Designing a minibinder against a Natronospirillum DUF3135 protein

This site on the DUF3135 domain-containing protein from Natronospirillum mixes acidic, basic and nonpolar side chains across helices and loops. A binder has to cover the nonpolar surface while making up for the water it strips from the polar groups. All structures and binding effects described here are computed, not measured.

Target sequence: MPATGTWEPEQDQLKPDPSRVRTWLQRDWQQPDDLKQLDDLDQASLQRWIDLPEERWAALLDSLSTDQLVGLMRLCTLAEQHLAGCAAGEQSVVIHAFRRYRQQLGRPDPELTRWIRSHSDNRFLPYGPAL

Starting binder, 84 residues: MRRTLRRLRRLLRRMAPFVRGEDLEVFGSIAYYHGKIRRPRHLRFQLETIERFFRRVYGKLSPEGRRVADEILRLVRDYLRRHQ

In silico complex, binder last:
């Protein structure tokens, strides 16, 4: 597909690839420069997937351990803030991951919550919209 | 930042005929998300991505394609040097 002004990511049948996402989650995501650990193809894939609605993420999210959920929240917090086109608002995958994390852990780690807030302009992270 | 965005957009359009095969998906993504840049930090990250992309594909390019890629890389490197 040649690059044109009309090229757009195909969204209708995309799902995050579990194997690739799990591979990314083996790495540490703590600061914006850590996003450079994604090669150009992985960056392109994440940019397409991060905008997907929860139902496309749900099977993967339900399969992740607590530590993997933390990793995903960190990765996507940084991606939403620093990669073009990834700002999410109320529909952020970080919110969906955080809900599952809380269900598994019982109570959220305040350090994680503080980290997310300090690395994002999205006022809904990580809890989502109020009520 | 606006001047750099416009110059880079023109260069990416000129580059398009020279990108082939499996690299088209990544190049298309780069060009698409170039239009979504709203903040200086987005531009910096985009430029670093462009540099990595062209380092990877440079050897596959025709001489004409390499000349356009060189212009792109000069713009990228000049901007990154001035802003970090």
């Amino acid at each position: 597909m040649p690059a044109t002004g009309t090229w757009e990511p195909e969204q209708d049948q995309l799902k995050p690839d579990p194997s690739r996402v799990r591979t990314w989650l083996q790495r540490d995501w703590q600061q914006p420069d850590d996003l450079k650990q994604l090669d150009d193809l992985d960056q392109a894939s994440l940019q397409r997937w991060i905008d997907l609605p929860e139902e496309r993420w749900a099977a993967l999210l339900d399969s992740l351990s607590t530590d993997q959920l933390v990793g995903l929240m960190r990765l996507c917090t940084l991606a939403e803030q620093h990669l073009a086109g990834c700002a999410a608002g109320e529909q952020s995958v970080v919110i969906h991951a955080f809900r599952r994390y809380r269900q598994q852990l019982g109570r959220p780690d305040p350090e994680l919550t503080r980290w997310i807030r300090s690395h994002s302009d999205n006022r809904f992270l990580p809890y989502g919209p109020a009520l | 930042m606006r001047r750099t965005l416009r110059r880079l957009r023109r260069l990416l359009r000129r580059m398009a005929p020279f990108v082939r095969g499996e690299d088209l998906e990544v190049f298309g993504s780069i060009a698409y998300y170039h239009g979504k840049i709203r903040r200086p930090r987005h531009l910096r990250f985009q430029l670093e991505t462009i540099e990595r992309f062209f380092r990877r594909v440079y050897g596959k390019l025709s001489p004409e394609g390499r000349r356009v890629a060189d212009e792109i890389l000069r713009l990228v490197r000049d901007y990154l040097r001035r802003h970090q």

Every mutation is in the binder, and each round is compared with the working design, the best so far.

In round 1, grafting Arg52Lys onto the starting binder improves its predicted grip. On helix 3, the arginine only grazes the target, whereas lysine hydrogen-bonds to the backbone of target Lys36 and Leu38. Its compact ammonium group may fit those carbonyls better. The mutation is kept.

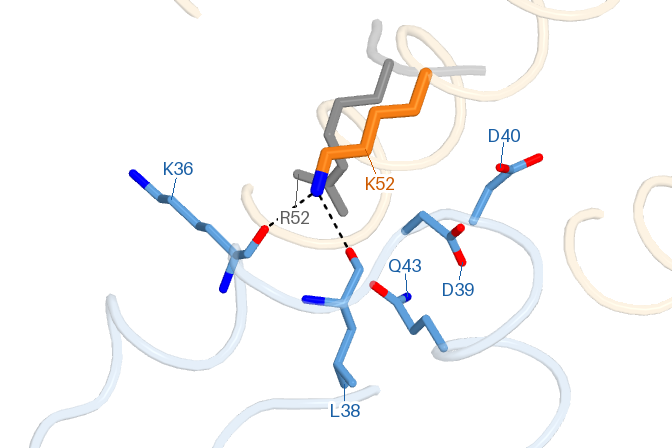
Arg52Lys, with the old side chain gray, the new one orange, and target Lys36, Leu38, Asp39, Asp40 and Gln43 blue. Each close-up shows one of several predicted models, with close polar atoms joined by dashes; the text counts only contacts that most of the models share.

Predicted affinity for round 2's Arg13Glu + Gly28Arg goes up. Position 13 on helix 1, previously without a steady partner, now touches target Met1. On helix 2, Arg28 lies against target Trp7, which glycine hardly reaches. Arginine suits aromatic rings, but either mutation could be responsible. Both are kept.

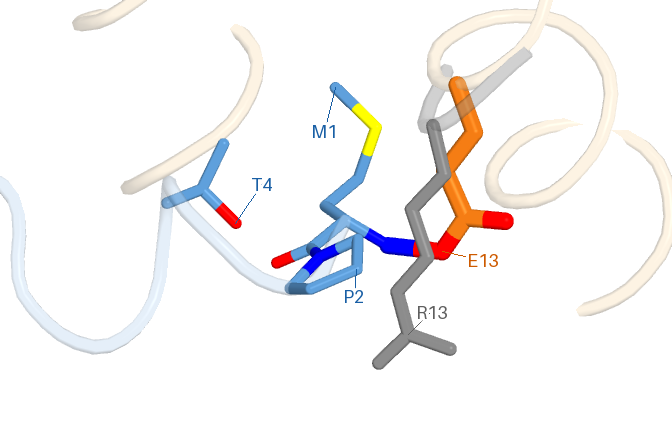
Arg13Glu with target Met1, Pro2 and Thr4.

Checked in silico, Ser29Ala + Glu48Asp looks like an upgrade in round 3. Position 29 on helix 2 stays against target Trp7. Position 48 on helix 3 still touches target Lys36 but loses their salt bridge, while binder Phe45 gains contact with target Asp33 and Lys36. Closer packing may outweigh the lost bridge. Both mutations carry forward.

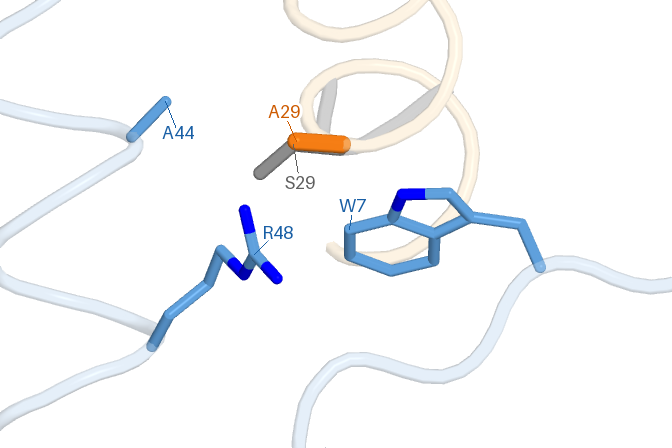
Ser29Ala with target Trp7, Ala44 and Arg48.

Round 4 sets Tyr32Gln + Phe45Ala against the working design: the variant is predicted to bind far more weakly. Binder Tyr32 rests on target Trp7 and Pro9, and binder Phe45 sits among target Pro32, Asp33, Leu35, Lys36, His82 and Leu83. Without these rings the binder cannot be placed reliably, plausibly for lack of nonpolar contact. Neither mutation is kept.

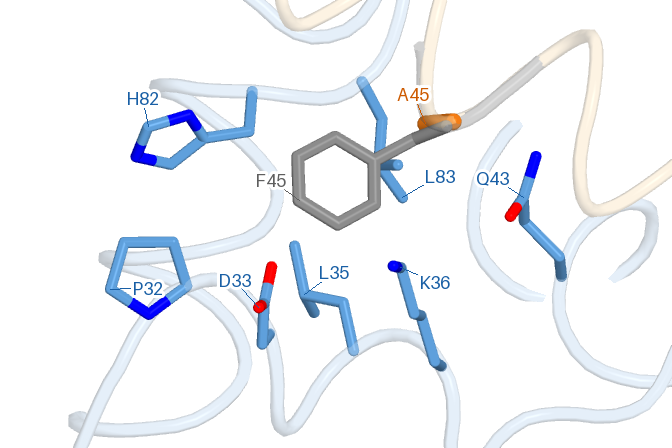
Phe45Ala, overlaid on the earlier pose, with target Pro32, Leu35, Lys36, His82 and Leu83.

As for Arg28Ile + Arg56Ser in round 5, the modelled binding is much looser. Position 28 leaves target Trp7, and position 56 on helix 3 loses both its salt bridge to target Asp40 and its contact with target Leu41. Either loss could matter, and the pair is dropped.

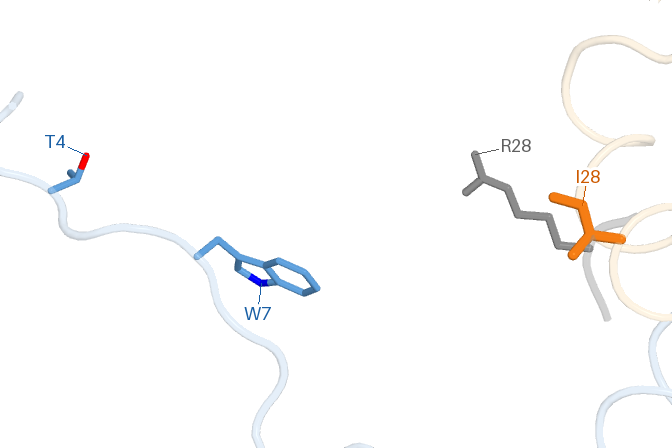
Arg28Ile with target Thr4 and Trp7.

In round 6, grafting Arg41Tyr onto the working design leaves its predicted grip about unchanged. On helix 3, the arginine hydrogen-bonds to the backbone of target Gln81 and pairs with target Asp121. Tyrosine hydrogen-bonds to target Gln81 and leans on target His82, apparently an even trade. Arg41 stays.

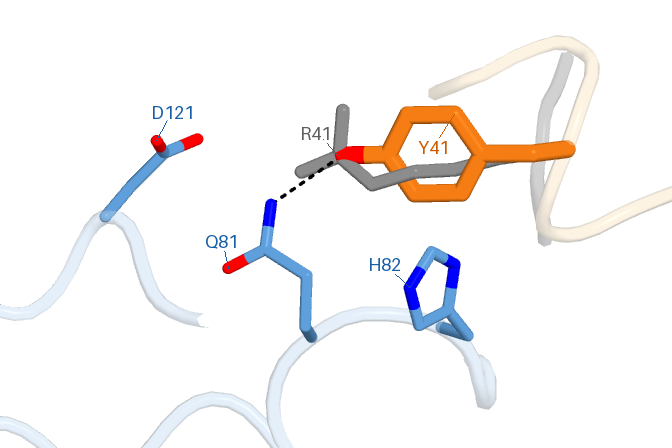
Arg41Tyr with target Gln81, His82 and Asp121.

Predicted affinity for round 7's Val26His + Lys52Glu falls steeply. On helix 2, His26 keeps valine's contact with target Leu41 and adds a hydrogen bond to target Asp40. Glu52 loses lysine's backbone hydrogen bonds and its contact with target Asp39. A carboxylate cannot donate to carbonyls, a plausible cause, though the mutations are not separated. Both are discarded.

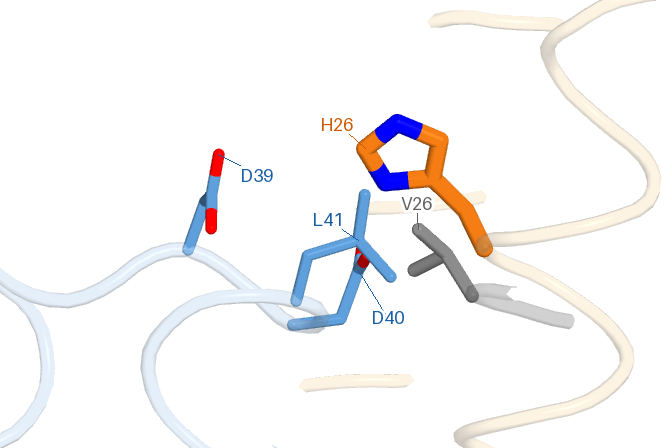
Val26His with target Asp39, Asp40 and Leu41.

Checked in silico, Arg56Glu looks like a large downgrade in round 8. The salt bridge to target Asp40 gives way to neighboring negative charges, so attraction probably turns into repulsion. Arg56 stays.

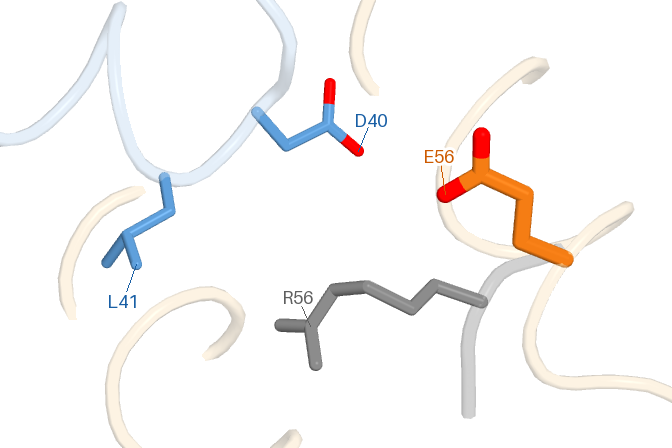
Arg56Glu with target Asp40 and Leu41.

Round 9 compares Tyr32Leu with the working design: the variant is expected to bind far more weakly. Tyrosine on helix 2 covers target Trp7 and Pro9, while the leucine variant has no dependable placement. Tryptophan and proline both stack well with flat rings, so nonpolar character alone may not suffice. Tyr32 stays.

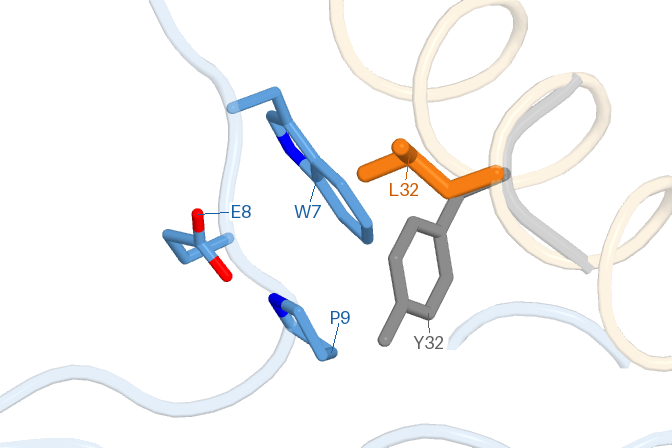
Tyr32Leu, overlaid on the earlier pose, with target Trp7, Glu8 and Pro9.

With Lys52His in round 10, the binder is predicted to hold much more loosely. Histidine touches target Asp40 but lacks the hydrogen bonds to the backbone of target Lys36 and Leu38. Shorter and mostly uncharged, it seems unable to stand in for lysine, which stays.

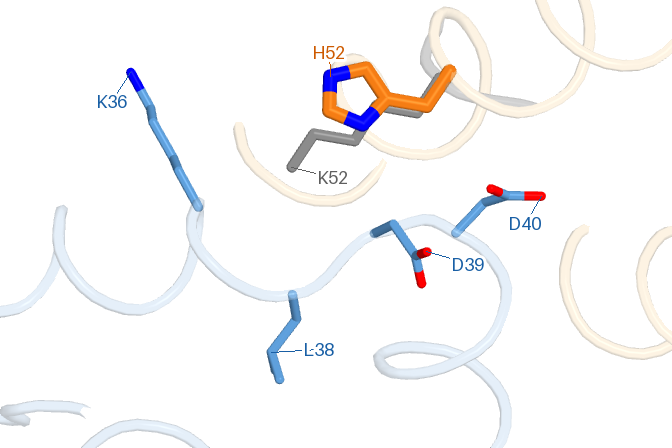
Lys52His with target Lys36, Leu38, Asp39 and Asp40.

In round 11, grafting Ile37Arg onto the working design greatly loosens its predicted grip. The isoleucine, in the loop between helices 2 and 3, only brushes target Ala84, yet the variant has no reliable bound arrangement. The contacts do not explain this. Ile37 stays.

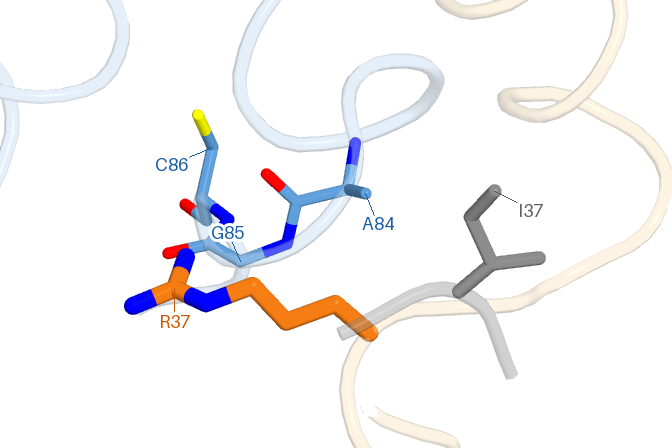
Ile37Arg, overlaid on the earlier pose, with target Ala84, Gly85 and Cys86.

Predicted affinity for round 12's Ala29Leu + His42Phe drops sharply. Binder Ala29 meets target Trp7, and His42 on helix 3 lies along target His82, Leu83 and Ala84. Either larger replacement might crowd the interface, but the variant's placement is too uncertain to tell. Neither is kept.

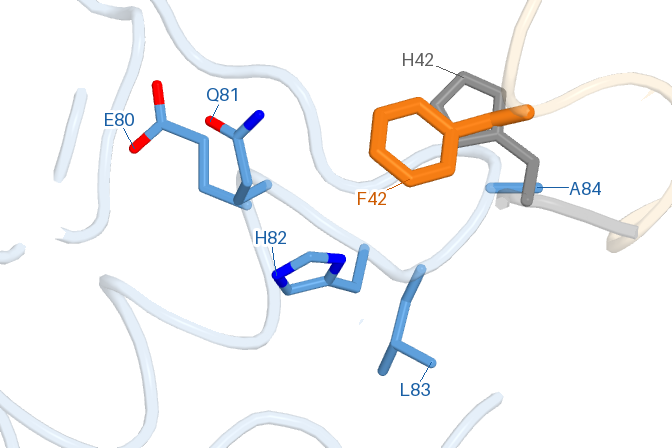
His42Phe with target Glu80, Gln81, His82, Leu83 and Ala84.

Checked in silico, Gln46Leu + Arg56Tyr looks like a major downgrade in round 13. Gln46 on helix 3 only skims target Gln43 and Gln47, while tyrosine cannot reproduce Arg56's salt bridge to target Asp40. The lost charge is a reasonable suspect, though no trustworthy complex emerges and Leu46 may contribute. Both are dropped.

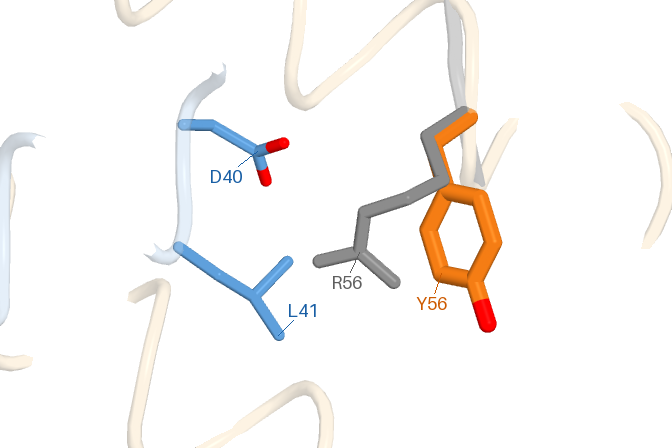
Arg56Tyr, overlaid on the earlier pose, with target Asp40 and Leu41.

Round 14 sets Tyr33Lys + His42Tyr against the working design: computed binding is far weaker. Tyr33 on helix 2 hydrogen-bonds to the backbone of target Gln47 and contacts target Arg48 and Gly85. Losing that ring, or enlarging the one beside target His82, could explain why the variant cannot be placed with confidence. Neither mutation is kept.

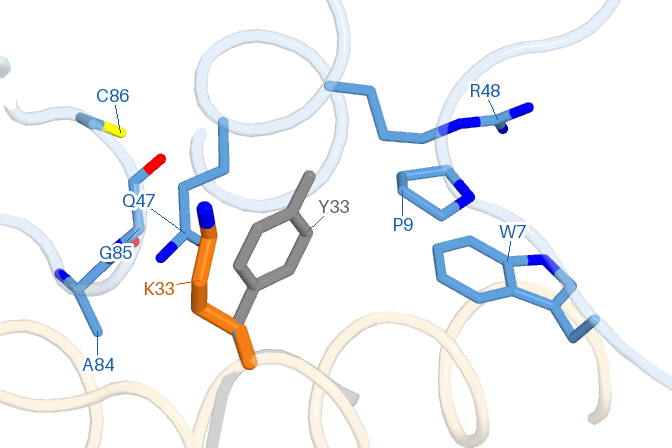
Tyr33Lys, overlaid on the earlier pose, with target Gln47, Arg48, Ala84 and Gly85.

As for Phe53Leu in round 15, the modelled hold is much looser. The ring on helix 3 rests against target Asp40, which leucine scarcely reaches. Binder His42 also loses target Leu83, and binder Phe45 loses target Asp33, so the ring may help seat the whole helix. Phe53 stays.

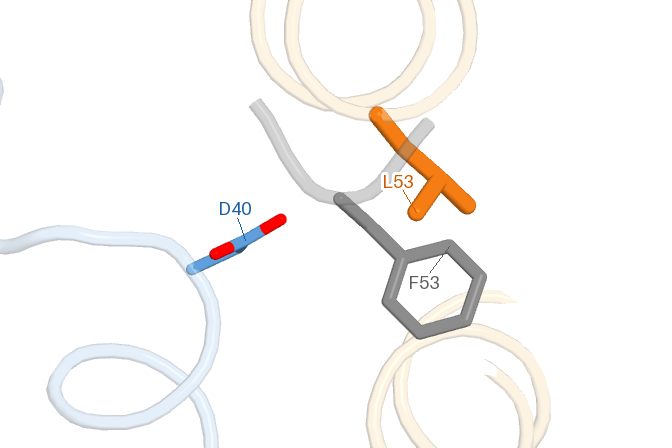
Phe53Leu with target Asp40.

In round 16, grafting Arg28Asp + Thr49Ser onto the working design greatly weakens its predicted grip. Position 28 trades target Trp7 for target Ala3 and Thr4. On helix 3, Ser49 keeps threonine's hydrogen bond to target Gln43 but loses its packing there and against target Asp40. Either change could be costly, and both are discarded.

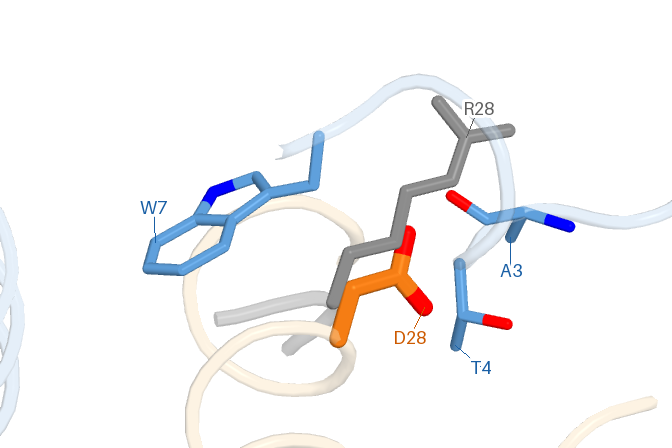
Arg28Asp with target Ala3, Thr4 and Trp7.

Predicted affinity for round 17's Arg56Leu goes down steeply. Leucine loses the salt bridge to target Asp40 and makes no lasting contact even with nonpolar target Leu41. The position appears to need arginine's reach and charge, and Arg56 stays.

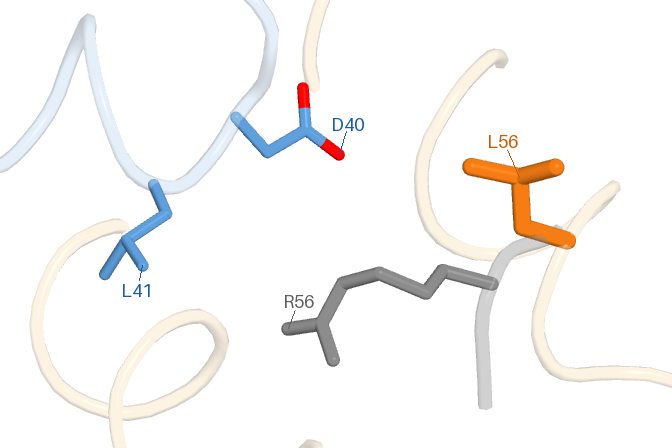
Arg56Leu with target Asp40 and Leu41.

Checked in silico, His42Gln + Thr49Ser looks like a wash in round 18. Gln42 keeps contact with target Leu83 and Ala84 but not His82, and Ser49 only grazes target Asp40 and Gln43. Serine's tolerance here points to Arg28Asp as the liability in round 16, unless Gln42 is compensating. The working design is unchanged.

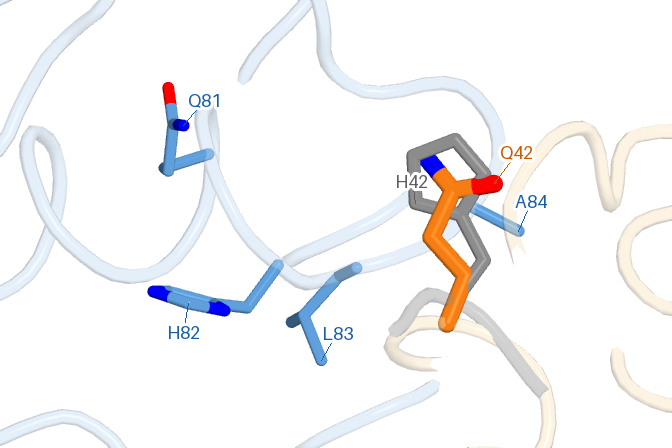
His42Gln with target Gln81, His82, Leu83 and Ala84.

The best design overall is that of round 3, carrying Arg13Glu + Gly28Arg + Ser29Ala + Glu48Asp + Arg52Lys. It is predicted to bind far better than the start, with a confidently modelled interface.

Final sequence: MRRTLRRLRRLLERMAPFVRGEDLEVFRAIAYYHGKIRRPRHLRFQLDTIEKFFRRVYGKLSPEGRRVADEILRLVRDYLRRHQ

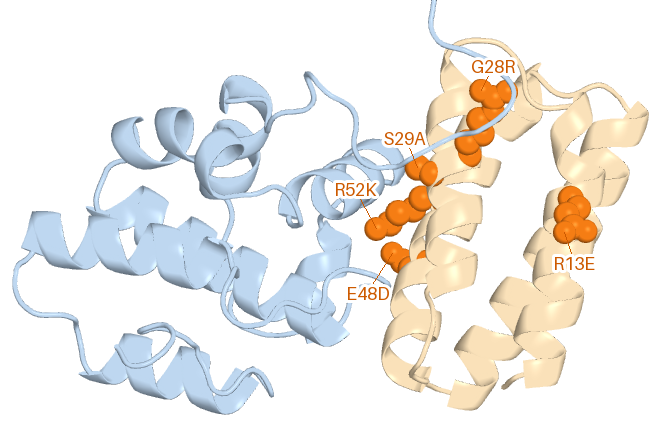
The final complex, with the target pale blue, the binder pale orange and side chains that differ from the start as orange spheres.

The predictions favor an interface carried by binder helices 2 and 3. On helix 2, they favor an aromatic ring at 32 against target Trp7 and Pro9. Paired mutations also suggest arginine at 28 and a small residue at 29 beside that tryptophan, and tyrosine at 33 by target Gln47. On helix 3, they favor lysine at 52 for the backbone of target Lys36 and Leu38, with phenylalanine at 53 and arginine at 56 for target Asp40. Phenylalanine at 45 probably matters too, though it is never changed alone.

Binder position 41 accepts tyrosine, and 42 and 49 accept glutamine and serine together, without predicted gain. The changes to avoid, by these predictions, are acidic or neutral replacements at 52 and 56, leucine for the rings at 32 and 53, arginine at 37, and possibly larger rings at 42.